# Nanobody substitutions against an AraC-like ligand binding domain

The site on this AraC-like ligand binding domain protein from Burkholderia oklahomensis poses a mixed chemical problem. Aromatic and aliphatic side chains lie among acidic and basic ones, so a binder must cover nonpolar surface without stranding polar groups. All structures and changes in binding described here are computed predictions, unconfirmed by measurement.

Target sequence: MRAEYPREHVRYWRTPLLPDADFVTATYRDHAFAPHWHDAYTIPVIEAGAERYTCRGGAYVADTGSIPVINPGEIHTGSRAAEDGWRYRVSYVPVDFIHALADEIAGTPQPAPWFRLDVIHDADLAARLVVAHRLMEASGTTALRAAADRADHARLGADLAPAGGGASASRVAGGPPWGAIPPHGWLSG

Starting nanobody: QVQLVESGGGLVQTGGSLRLSCAASGRTSKIRSMGWFRQAPGKEREFVSSIKWSRDDTFYANSVKGRFTISRDNAKNTVYLQMNSLKAEDTAVYYCAASTSLSSFLEYEQIYDYWGQGTQVTVSS

Backbone model:
């Protein structure tokens, strides 16, 4: 019996449901990302394996079912942490979209959201994110499928916004990603 | 709704220089990067250089590092490619491209939404 490693591939895609966002579906093993950054909130979900990365002055491992959110402008890296690499899906979400969502959830204007959590471990959220990605990536544009995709993505956006979008995260297990931690806590992120 | 117009191509001797220009017009407010690709006869189009609008970060293919310089003029929505120490293998049609992508995978042709018609660069010995 032999194990074979998954082939590396990258698929870049977009959807009219979120016309200003970019999406990636990728499998990596030997590829390593040098330090880089994006003009967007970077929201990956790890589907298989594990990725090692640096960000915010620390080093982290994001394993299957985790969501290692990266804020706009944060310099980060990436390489495998599991022998067979990792597979993930990534959303690059416009700053304006996240800011508007945070304001809407709070009901008042909010400061720019900043995610303090290094890796979000929420299996239900991760599963919903993967389903939404797969539906958007695979779908043609039937009216029923398009409507369902928009509703699912809006719910995921709302879930992420309470966890780190500037609104209180008191309704989310694992503590708030913004503002509720003493000053020494937010200095690290 | 973005139009890209290249200029500055031509015939030049080995070791010479050329400067390409690419002017962007139309709905340019969402452009996040612009760059250059090239295609020699019988070959696939390849990345040459790109520049991000934020922070003016520049990127170069290994084959042109140290010889080519990309720059921009915000007032004119124009990107320039200064090509020095030209070699026969630099002979190609040079295409300007513009991207609205947030992903910053600037070497990947797929992220570029708008393309010029190309300008010929011929380097003779």
């Amino acid at each position: 019996m032999r194990a074979e490693y998954p082939r590396e591939h990258v698929r870049y895609w977009r959807t009219p449901l979120l016309p200003d966002a970019d999406f990636v579906t990728a499998t990596y093993r030997d590829h390593a990302f040098a330090p880089h950054w994006h003009d967007a909130y970077t929201i990956p979900v790890i589907e298989a394996g594990a990725e090692r990365y640096t960000c915010r002055g620390g080093a982290y491992v994001a394993d299957t079912g985790s969501i290692p959110v990266i804020n706009p402008g944060e310099i980060h890296t990436g390489s495998r942490a599991a022998e067979d690499g990792w597979r993930y899906r990534v959303s690059y979400v416009p700053v304006d979209f996240i800011h508007a969502l945070a304001d809407e959830i709070a009901g008042t204007p909010q400061p720019a959201p900043w995610f303090r959590l290094d890796v979000i471990h929420d299996a239900d959220l991760a599963a919903r994110l993967v389903v939404a990605h797969r539906l958007m990536e695979a779908s043609g544009t039937t009216a029923l499928r398009a409507a369902a995709d928009r509703a699912d993505h809006a719910r995921l956006g709302a879930d992420l916004a309470p966890a780190g979008g500037g609104a209180s995260a008191s309704r989310v297990a694992g503590g708030p990603p913004w503002g509720a931690i003493p000053p020494h806590g937010w200095l690290s992120g | 709704q973005v139009q890209l117009v290249e200029s500055g191509g031509g015939l030049v001797q080995t070791g010479g220089s050329l400067r390409l220009s690419c002017a962007a017009s139309g709905r340019t407010s969402k452009i996040r990067s612009m760059g250059w690709f090239r295609q020699a006869p019988g070959k696939e189009r390849e990345f040459v250089s790109s520049i991000k609008w934020s922070r003016d970060d520049t990127f170069y293919a290994n084959s042109v590092k140290g010889r080519f310089t990309i720059s921009r003029d915000n007032a004119k929505n124009t990107v320039y490619l200064q090509m020095n120490s030209l070699k026969a293998e630099d002979t190609a049609v040079y295409y300007c491209a513009a991207s609205t992508s947030l992903s910053s995978f600037l070497e990947y042709e797929q992220i570029y939404d708008y393309w010029g018609q190309g300008t010929q660069v011929t380097v003779s010995s």

Numbering runs sequentially along each chain and follows no antibody scheme. Substitutions are always in the nanobody, and each variant is built on the current lead, initially the starting design.

## Arginine 55 to proline, serine 103 to lysine, phenylalanine 105 to valine and aspartate 113 to asparagine

Arg55 in CDR2 rests on target Trp37. In CDR3, Ser103 and Phe105 contact target Tyr92 and Val24, respectively, and Asp113 pairs with target Arg14. With these substitutions, predicted binding comes out weaker than for the current lead. No reliable pose emerges, and the four effects cannot be separated.

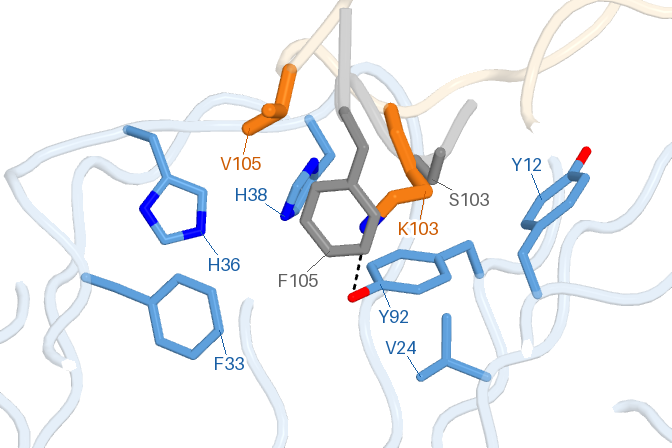
Serine 103 to lysine and phenylalanine 105 to valine near target Val24 and Tyr92, with old side chains gray, new ones orange and target residues blue. In every panel, a dashed line is a polar contact in that particular model; the discussion ignores those that don't recur across predictions.

## Serine 54 to arginine

Ser54 in CDR2 only grazes target Trp37 and Asp39. The modeled complex suggests that arginine leaves binding essentially unchanged. It forms a salt bridge with Asp39, but the cost of desolvating and ordering a long side chain may cancel that gain. Serine stays.

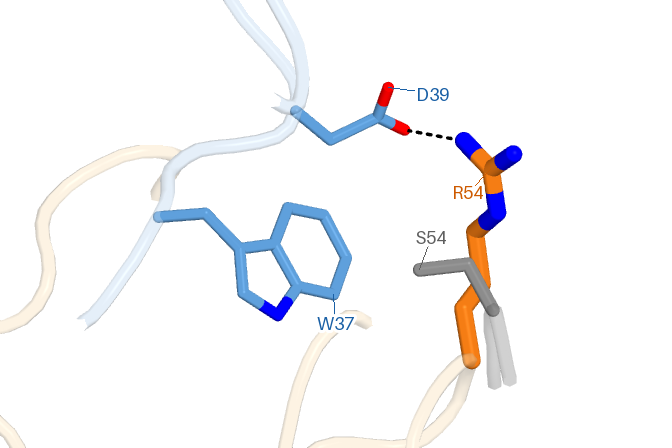
Serine 54 to arginine beside target Trp37 and Asp39.

## Serine 103 to glutamate

Ser103 lies against target Tyr92. With glutamate in place, predicted binding is weaker than for the current lead. The complex cannot be modeled with confidence; a carboxylate plausibly suits this largely nonpolar spot poorly.

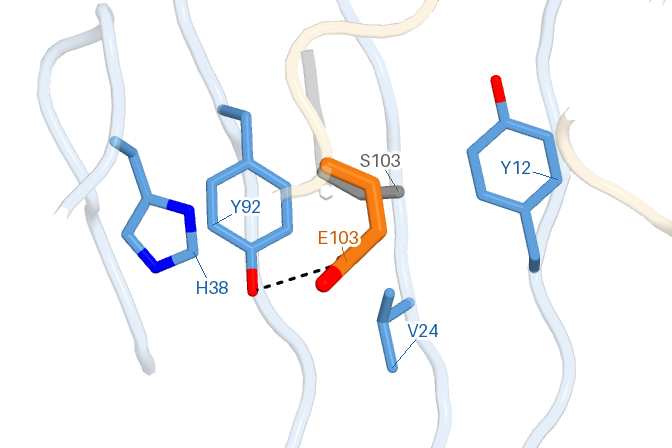
Serine 103 to glutamate among target Tyr12, Val24 and Tyr92.

## Serine 103 to isoleucine

The same serine offers target Tyr92 little nonpolar surface. With isoleucine, predicted binding comes out stronger, and this variant becomes the current lead. Ile103 contacts target Tyr12, Asp22 and Tyr92, probably filling space that serine leaves open. The pose shifts, adding a hydrogen bond from the binder's Ser104 backbone to target His38 and bringing Phe105 against target His36.

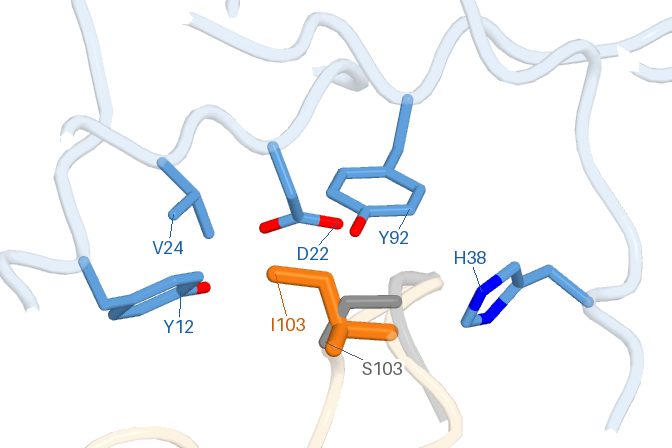
Serine 103 to isoleucine near target Tyr12, Asp22 and Tyr92, with the old binder laid onto the new pose.

## Phenylalanine 59 to tyrosine, serine 101 to aspartate, tyrosine 108 to phenylalanine and isoleucine 111 to leucine

Phe59 in CDR2 has no stable target contact. Ser101, Tyr108 and Ile111 in CDR3 all touch target Tyr12; Ser101 also hydrogen-bonds to target Asp22, and Tyr108 to the backbone of target Val10. The modeled complex suggests that these substitutions greatly loosen binding. No dependable pose is found. Repulsion between Asp101 and Asp22 is one possible cause, loss of the Tyr108 hydroxyl another.

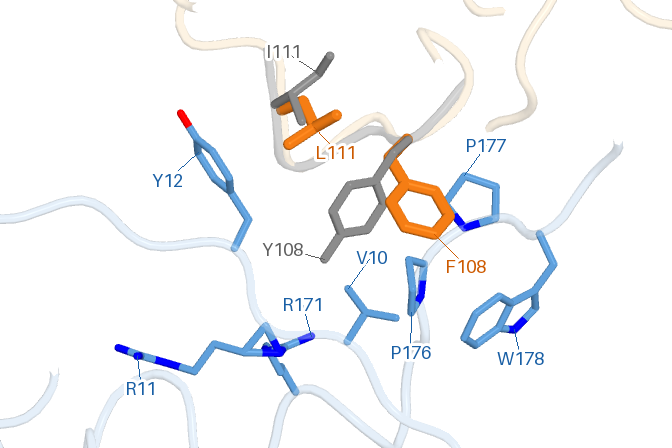
Tyrosine 108 to phenylalanine and isoleucine 111 to leucine near target Val10 and Tyr12, with the variant laid onto the earlier pose.

## Threonine 100 to glutamine, phenylalanine 105 to tryptophan, glutamate 109 to aspartate and aspartate 113 to tyrosine

In CDR3, Thr100 and Asp113 both hold target Arg14, Phe105 contacts target Phe33, His36 and His38, and Glu109 has no steady partner. With these substitutions in place, predicted binding is weaker. In a shifted pose, Gln100 disengages, Asp109 remains free, and Trp105 trades the histidines for target Val24. Tyr113 packs and hydrogen-bonds with target Tyr12 and Arg14, which may not repay the lost salt bridge.

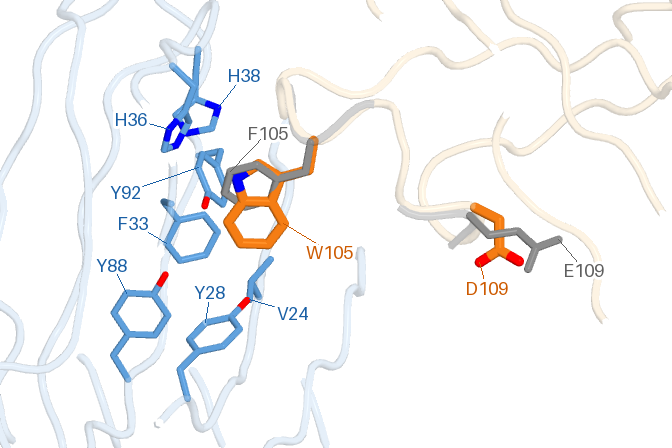
Phenylalanine 105 to tryptophan and glutamate 109 to aspartate, with target Val24, Phe33, His36 and His38.

## Serine 54 to phenylalanine

In the current lead, Ser54 sits against target Trp37 and hydrogen-bonds to Asp39. With phenylalanine, predicted binding comes out weaker. The pose moves and the ring finds no lasting contact. Unlike serine or arginine, it cannot donate a hydrogen bond to Asp39, which likely matters.

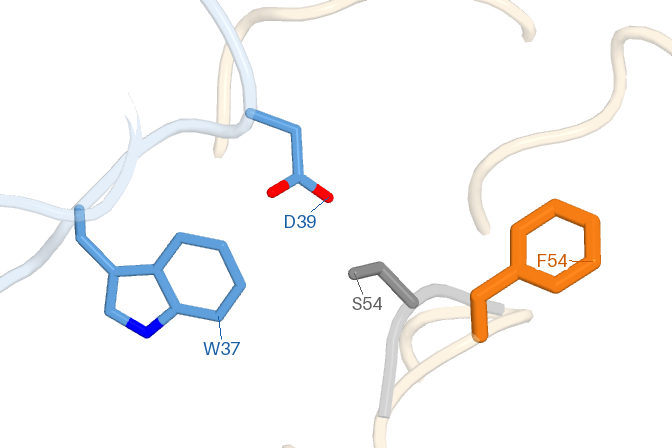
Serine 54 to phenylalanine beside target Trp37 and Asp39.

## Glutamate 107 to aspartate

Glu107 in CDR3 makes no consistent target contact. The modeled complex suggests that aspartate does not appreciably change binding, and glutamate is retained. Despite a shift in pose, Asp107 merely brushes target His184, Gly185 and Trp186, as befits a peripheral position.

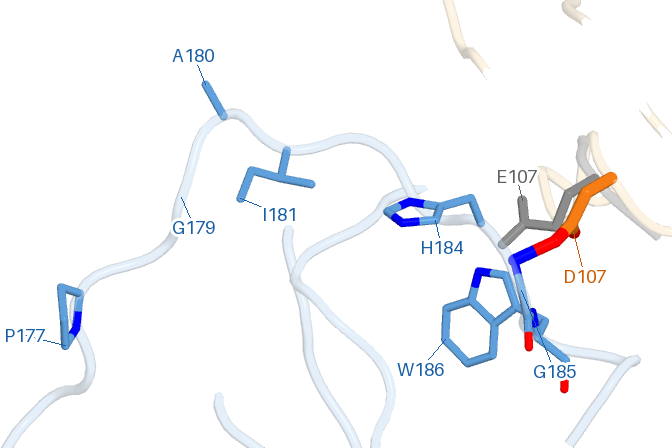
Glutamate 107 to aspartate near target His184, Gly185 and Trp186.

## Serine 54 to asparagine, serine 101 to threonine, glutamate 107 to lysine and tyrosine 108 to leucine

Ser54, Ser101 and Tyr108 hydrogen-bond to target Asp39, Asp22 and the Val10 backbone, respectively, while Glu107 is unengaged. With these substitutions in place, predicted binding is far weaker. The placement of the nanobody becomes uncertain. Disturbing three polar contacts at once may be responsible, but no single substitution can be blamed.

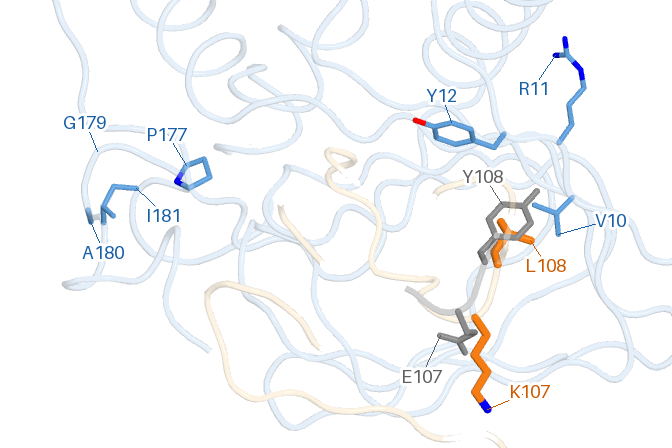
Tyrosine 108 to leucine and glutamate 107 to lysine, with target Val10, Arg11 and Tyr12.

## Lysine 52 to tryptophan and isoleucine 103 to valine

Lys52 in CDR2 lies on target Trp37 and forms a salt bridge with Asp39; Ile103 contacts target Tyr12, Asp22 and Tyr92. With this pair, predicted binding comes out much weaker. Trp52 loses steady contact, while Val103 keeps both tyrosines and exchanges Asp22 for Val24. The pose shifts, and binder serines 54, 101 and 104 each lose a hydrogen bond. Removal of the lysine anchor is the likelier cause, though it is not isolated.

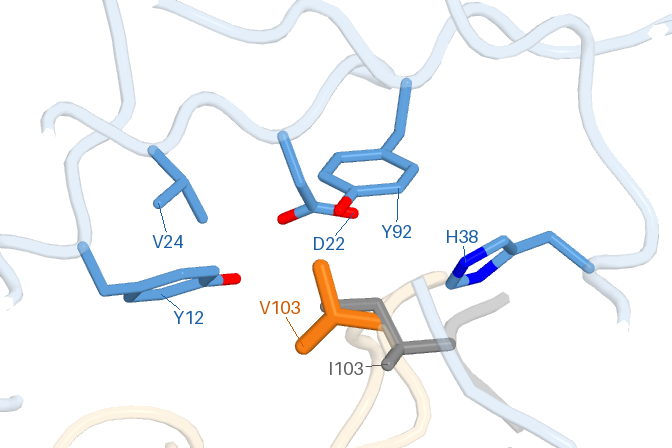
Isoleucine 103 to valine among target Tyr12, Asp22, Val24 and Tyr92.

## Phenylalanine 105 to methionine

Phe105 nestles against target Phe33, His36 and His38. The modeled complex suggests that methionine leaves binding about the same, so the current lead stands. Met105 retains only Phe33 in an adjusted pose, implying that an aromatic ring is dispensable here.

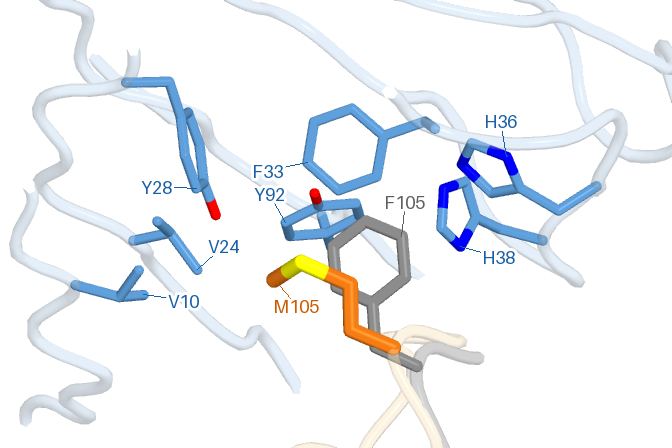
Phenylalanine 105 to methionine near target Phe33, His36 and His38.

## Serine 101 to aspartate and aspartate 113 to tyrosine

Ser101 touches target Tyr12 and hydrogen-bonds to Asp22, and Asp113 pairs with target Arg14. With both substitutions in place, predicted binding is far weaker. No credible pose results. The pair probably sets like charges together at Asp22 while removing a favorable charge pair at Arg14.

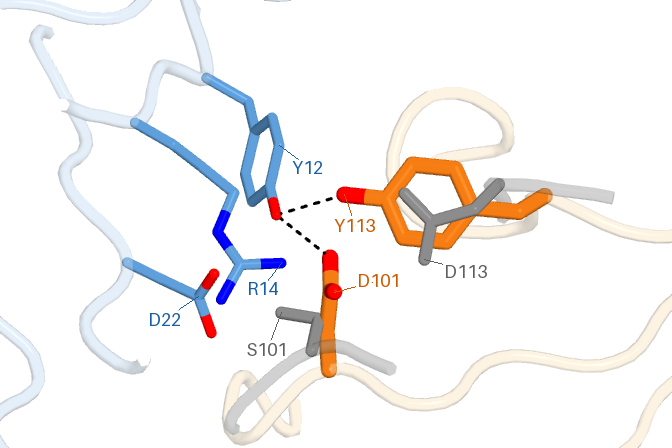
Serine 101 to aspartate and aspartate 113 to tyrosine, with target Tyr12, Arg14 and Asp22.

## Serine 101 to threonine

Ser101 occupies a spot between target Tyr12 and Asp22. With threonine, predicted binding comes out weaker. Thr101 touches both residues, but the pose shifts and the hydrogen bond to Asp22 disappears. The added methyl group appears to crowd a tight space.

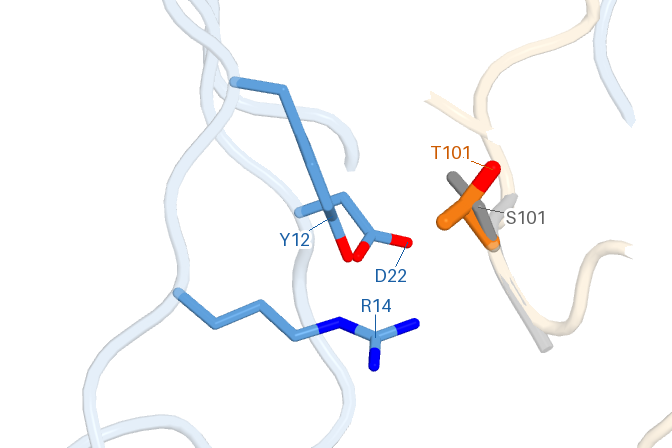
Serine 101 to threonine beside target Tyr12 and Asp22.

## Aspartate 57 to serine and tyrosine 108 to leucine

Asp57 in CDR2 has marginal contact with target Trp37. Tyr108 covers target Val10 and Tyr12 and hydrogen-bonds to the Val10 backbone. The modeled complex suggests that this pair tightens binding, making it the current lead. Ser57 remains marginal and Leu108 keeps only Val10, but in the shifted pose the binder's Gln110 packs against Tyr12 and bonds to the backbones of both Val10 and Tyr12. Leucine may make room for glutamine, although removing the charge at 57 could also contribute.

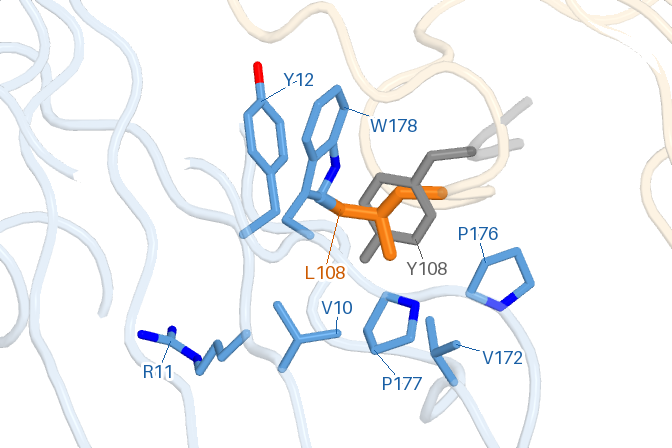
Tyrosine 108 to leucine near target Val10 and Tyr12.

## Lysine 30 to arginine and serine 104 to leucine

Lys30 in CDR1 scarcely reaches target Asp20. Ser104 hydrogen-bonds to the backbone of target Trp37 and, through its own backbone, to His38. With these substitutions in place, predicted binding is much weaker. Arg30 gains a salt bridge with Asp20, while Leu104 keeps the His38 bond, loses the Trp37 bond and presses on target His36. The contacts do not explain so large a decline, though bulk at 104 may strain the loop.

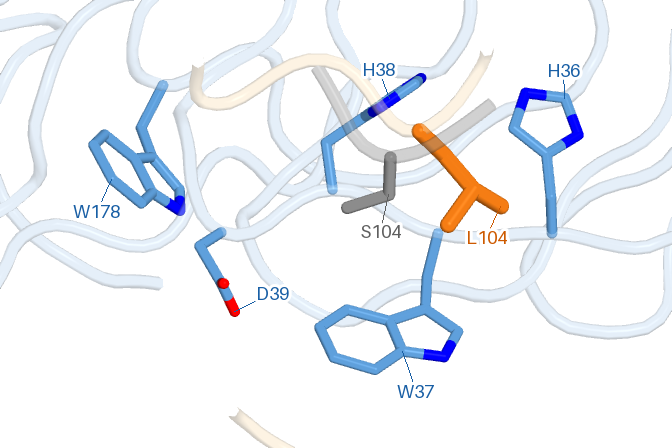
Serine 104 to leucine beside target His36, Trp37 and His38.

## Isoleucine 111 to glutamine

Ile111 leans on target Tyr12. With glutamine, predicted binding comes out weaker. Gln111 still touches the ring, but neighboring Gln110 loses its bond to the target Val10 backbone. A nonpolar side chain probably steadies this stretch of CDR3 better.

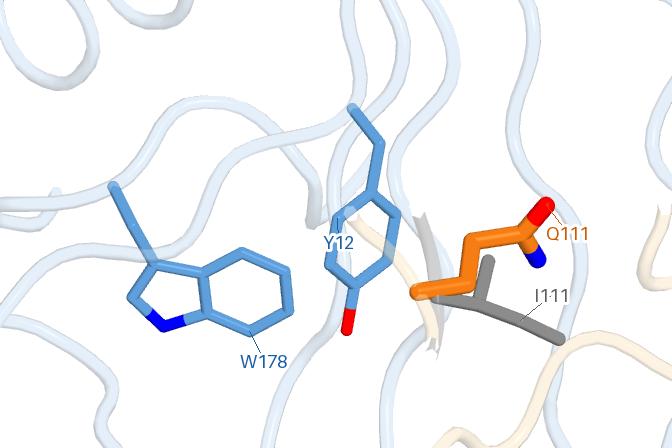
Isoleucine 111 to glutamine near target Tyr12 and Trp178.

## Serine 29 to phenylalanine, serine 101 to alanine, serine 104 to glycine and phenylalanine 105 to leucine

Ser29 in CDR1 has no stable target contact. Ser101 hydrogen-bonds to target Tyr12 and Asp22, Ser104 bonds to target Trp37 and His38, and Phe105 now touches only target Phe33. The modeled complex suggests that these substitutions tighten binding, and the variant becomes the current lead.

Phe29 stays unengaged, Ala101 packs against Tyr12, Gly104 keeps the backbone bond to His38, and Leu105 reaches Phe33, His36 and His38. The binder's Leu102 gains a backbone-to-backbone hydrogen bond with target Asp39 but leaves Tyr92, and Ile103 leaves Tyr12 and Asp22. Smaller side chains may let the loop seat better, outweighing the lost serine bonds, but no substitution can be credited alone.

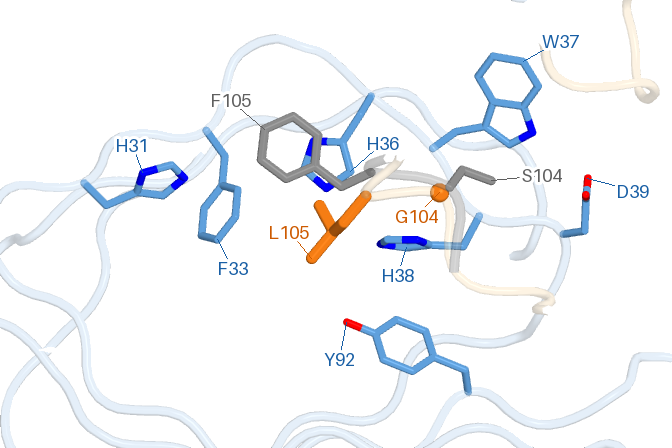
Phenylalanine 105 to leucine and serine 104 to glycine near target Phe33, His36, His38 and Asp39.

## The final design and what the target favors

This last variant is the best overall, with a confidently modeled interface and far stronger predicted binding than the starting design. It carries Phe29, Ser57, Ala101, Ile103, Gly104, Leu105 and Leu108.

Final nanobody: QVQLVESGGGLVQTGGSLRLSCAASGRTFKIRSMGWFRQAPGKEREFVSSIKWSRDSTFYANSVKGRFTISRDNAKNTVYLQMNSLKAEDTAVYYCAASTALIGLLELEQIYDYWGQGTQVTVSS

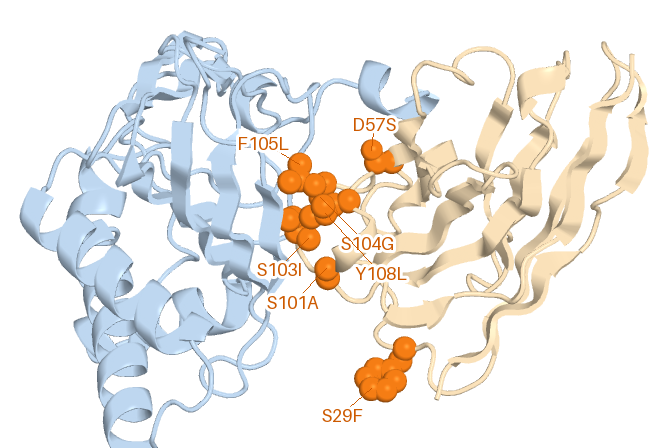
The final complex, with the target pale blue, the binder pale orange and side chains that differ from the start as orange spheres.

The predictions favor a CDR3 that combines backbone hydrogen bonds with aliphatic packing. Leu102 bonds through its backbone to target Asp22 and Asp39 and packs against Asp39, Ala40 and Pro94. Ile103 suits target Tyr92, Leu105 the Phe33 and histidine cluster, Leu108 Val10, and Ile111 Tyr12. Positions 101 and 104 appear to need small side chains more than hydroxyl groups.

Around this core, the predictions favor keeping the polar anchors: Lys52 and Ser54 for target Asp39, Thr100 and Asp113 for target Arg14, and Gln110 for the backbone of target Val10 and Tyr12. CDR2 residues 52, 54, 55 and 57 also cover target Trp37.

The predictions disfavor glutamate at 103, threonine at 101, phenylalanine at 54 and glutamine at 111. Aspartate at 101, tryptophan at 52, leucine at 104 and loss of the charge at 113 are also suspect, though seen only in combinations. An added salt bridge does not by itself ensure stronger predicted binding.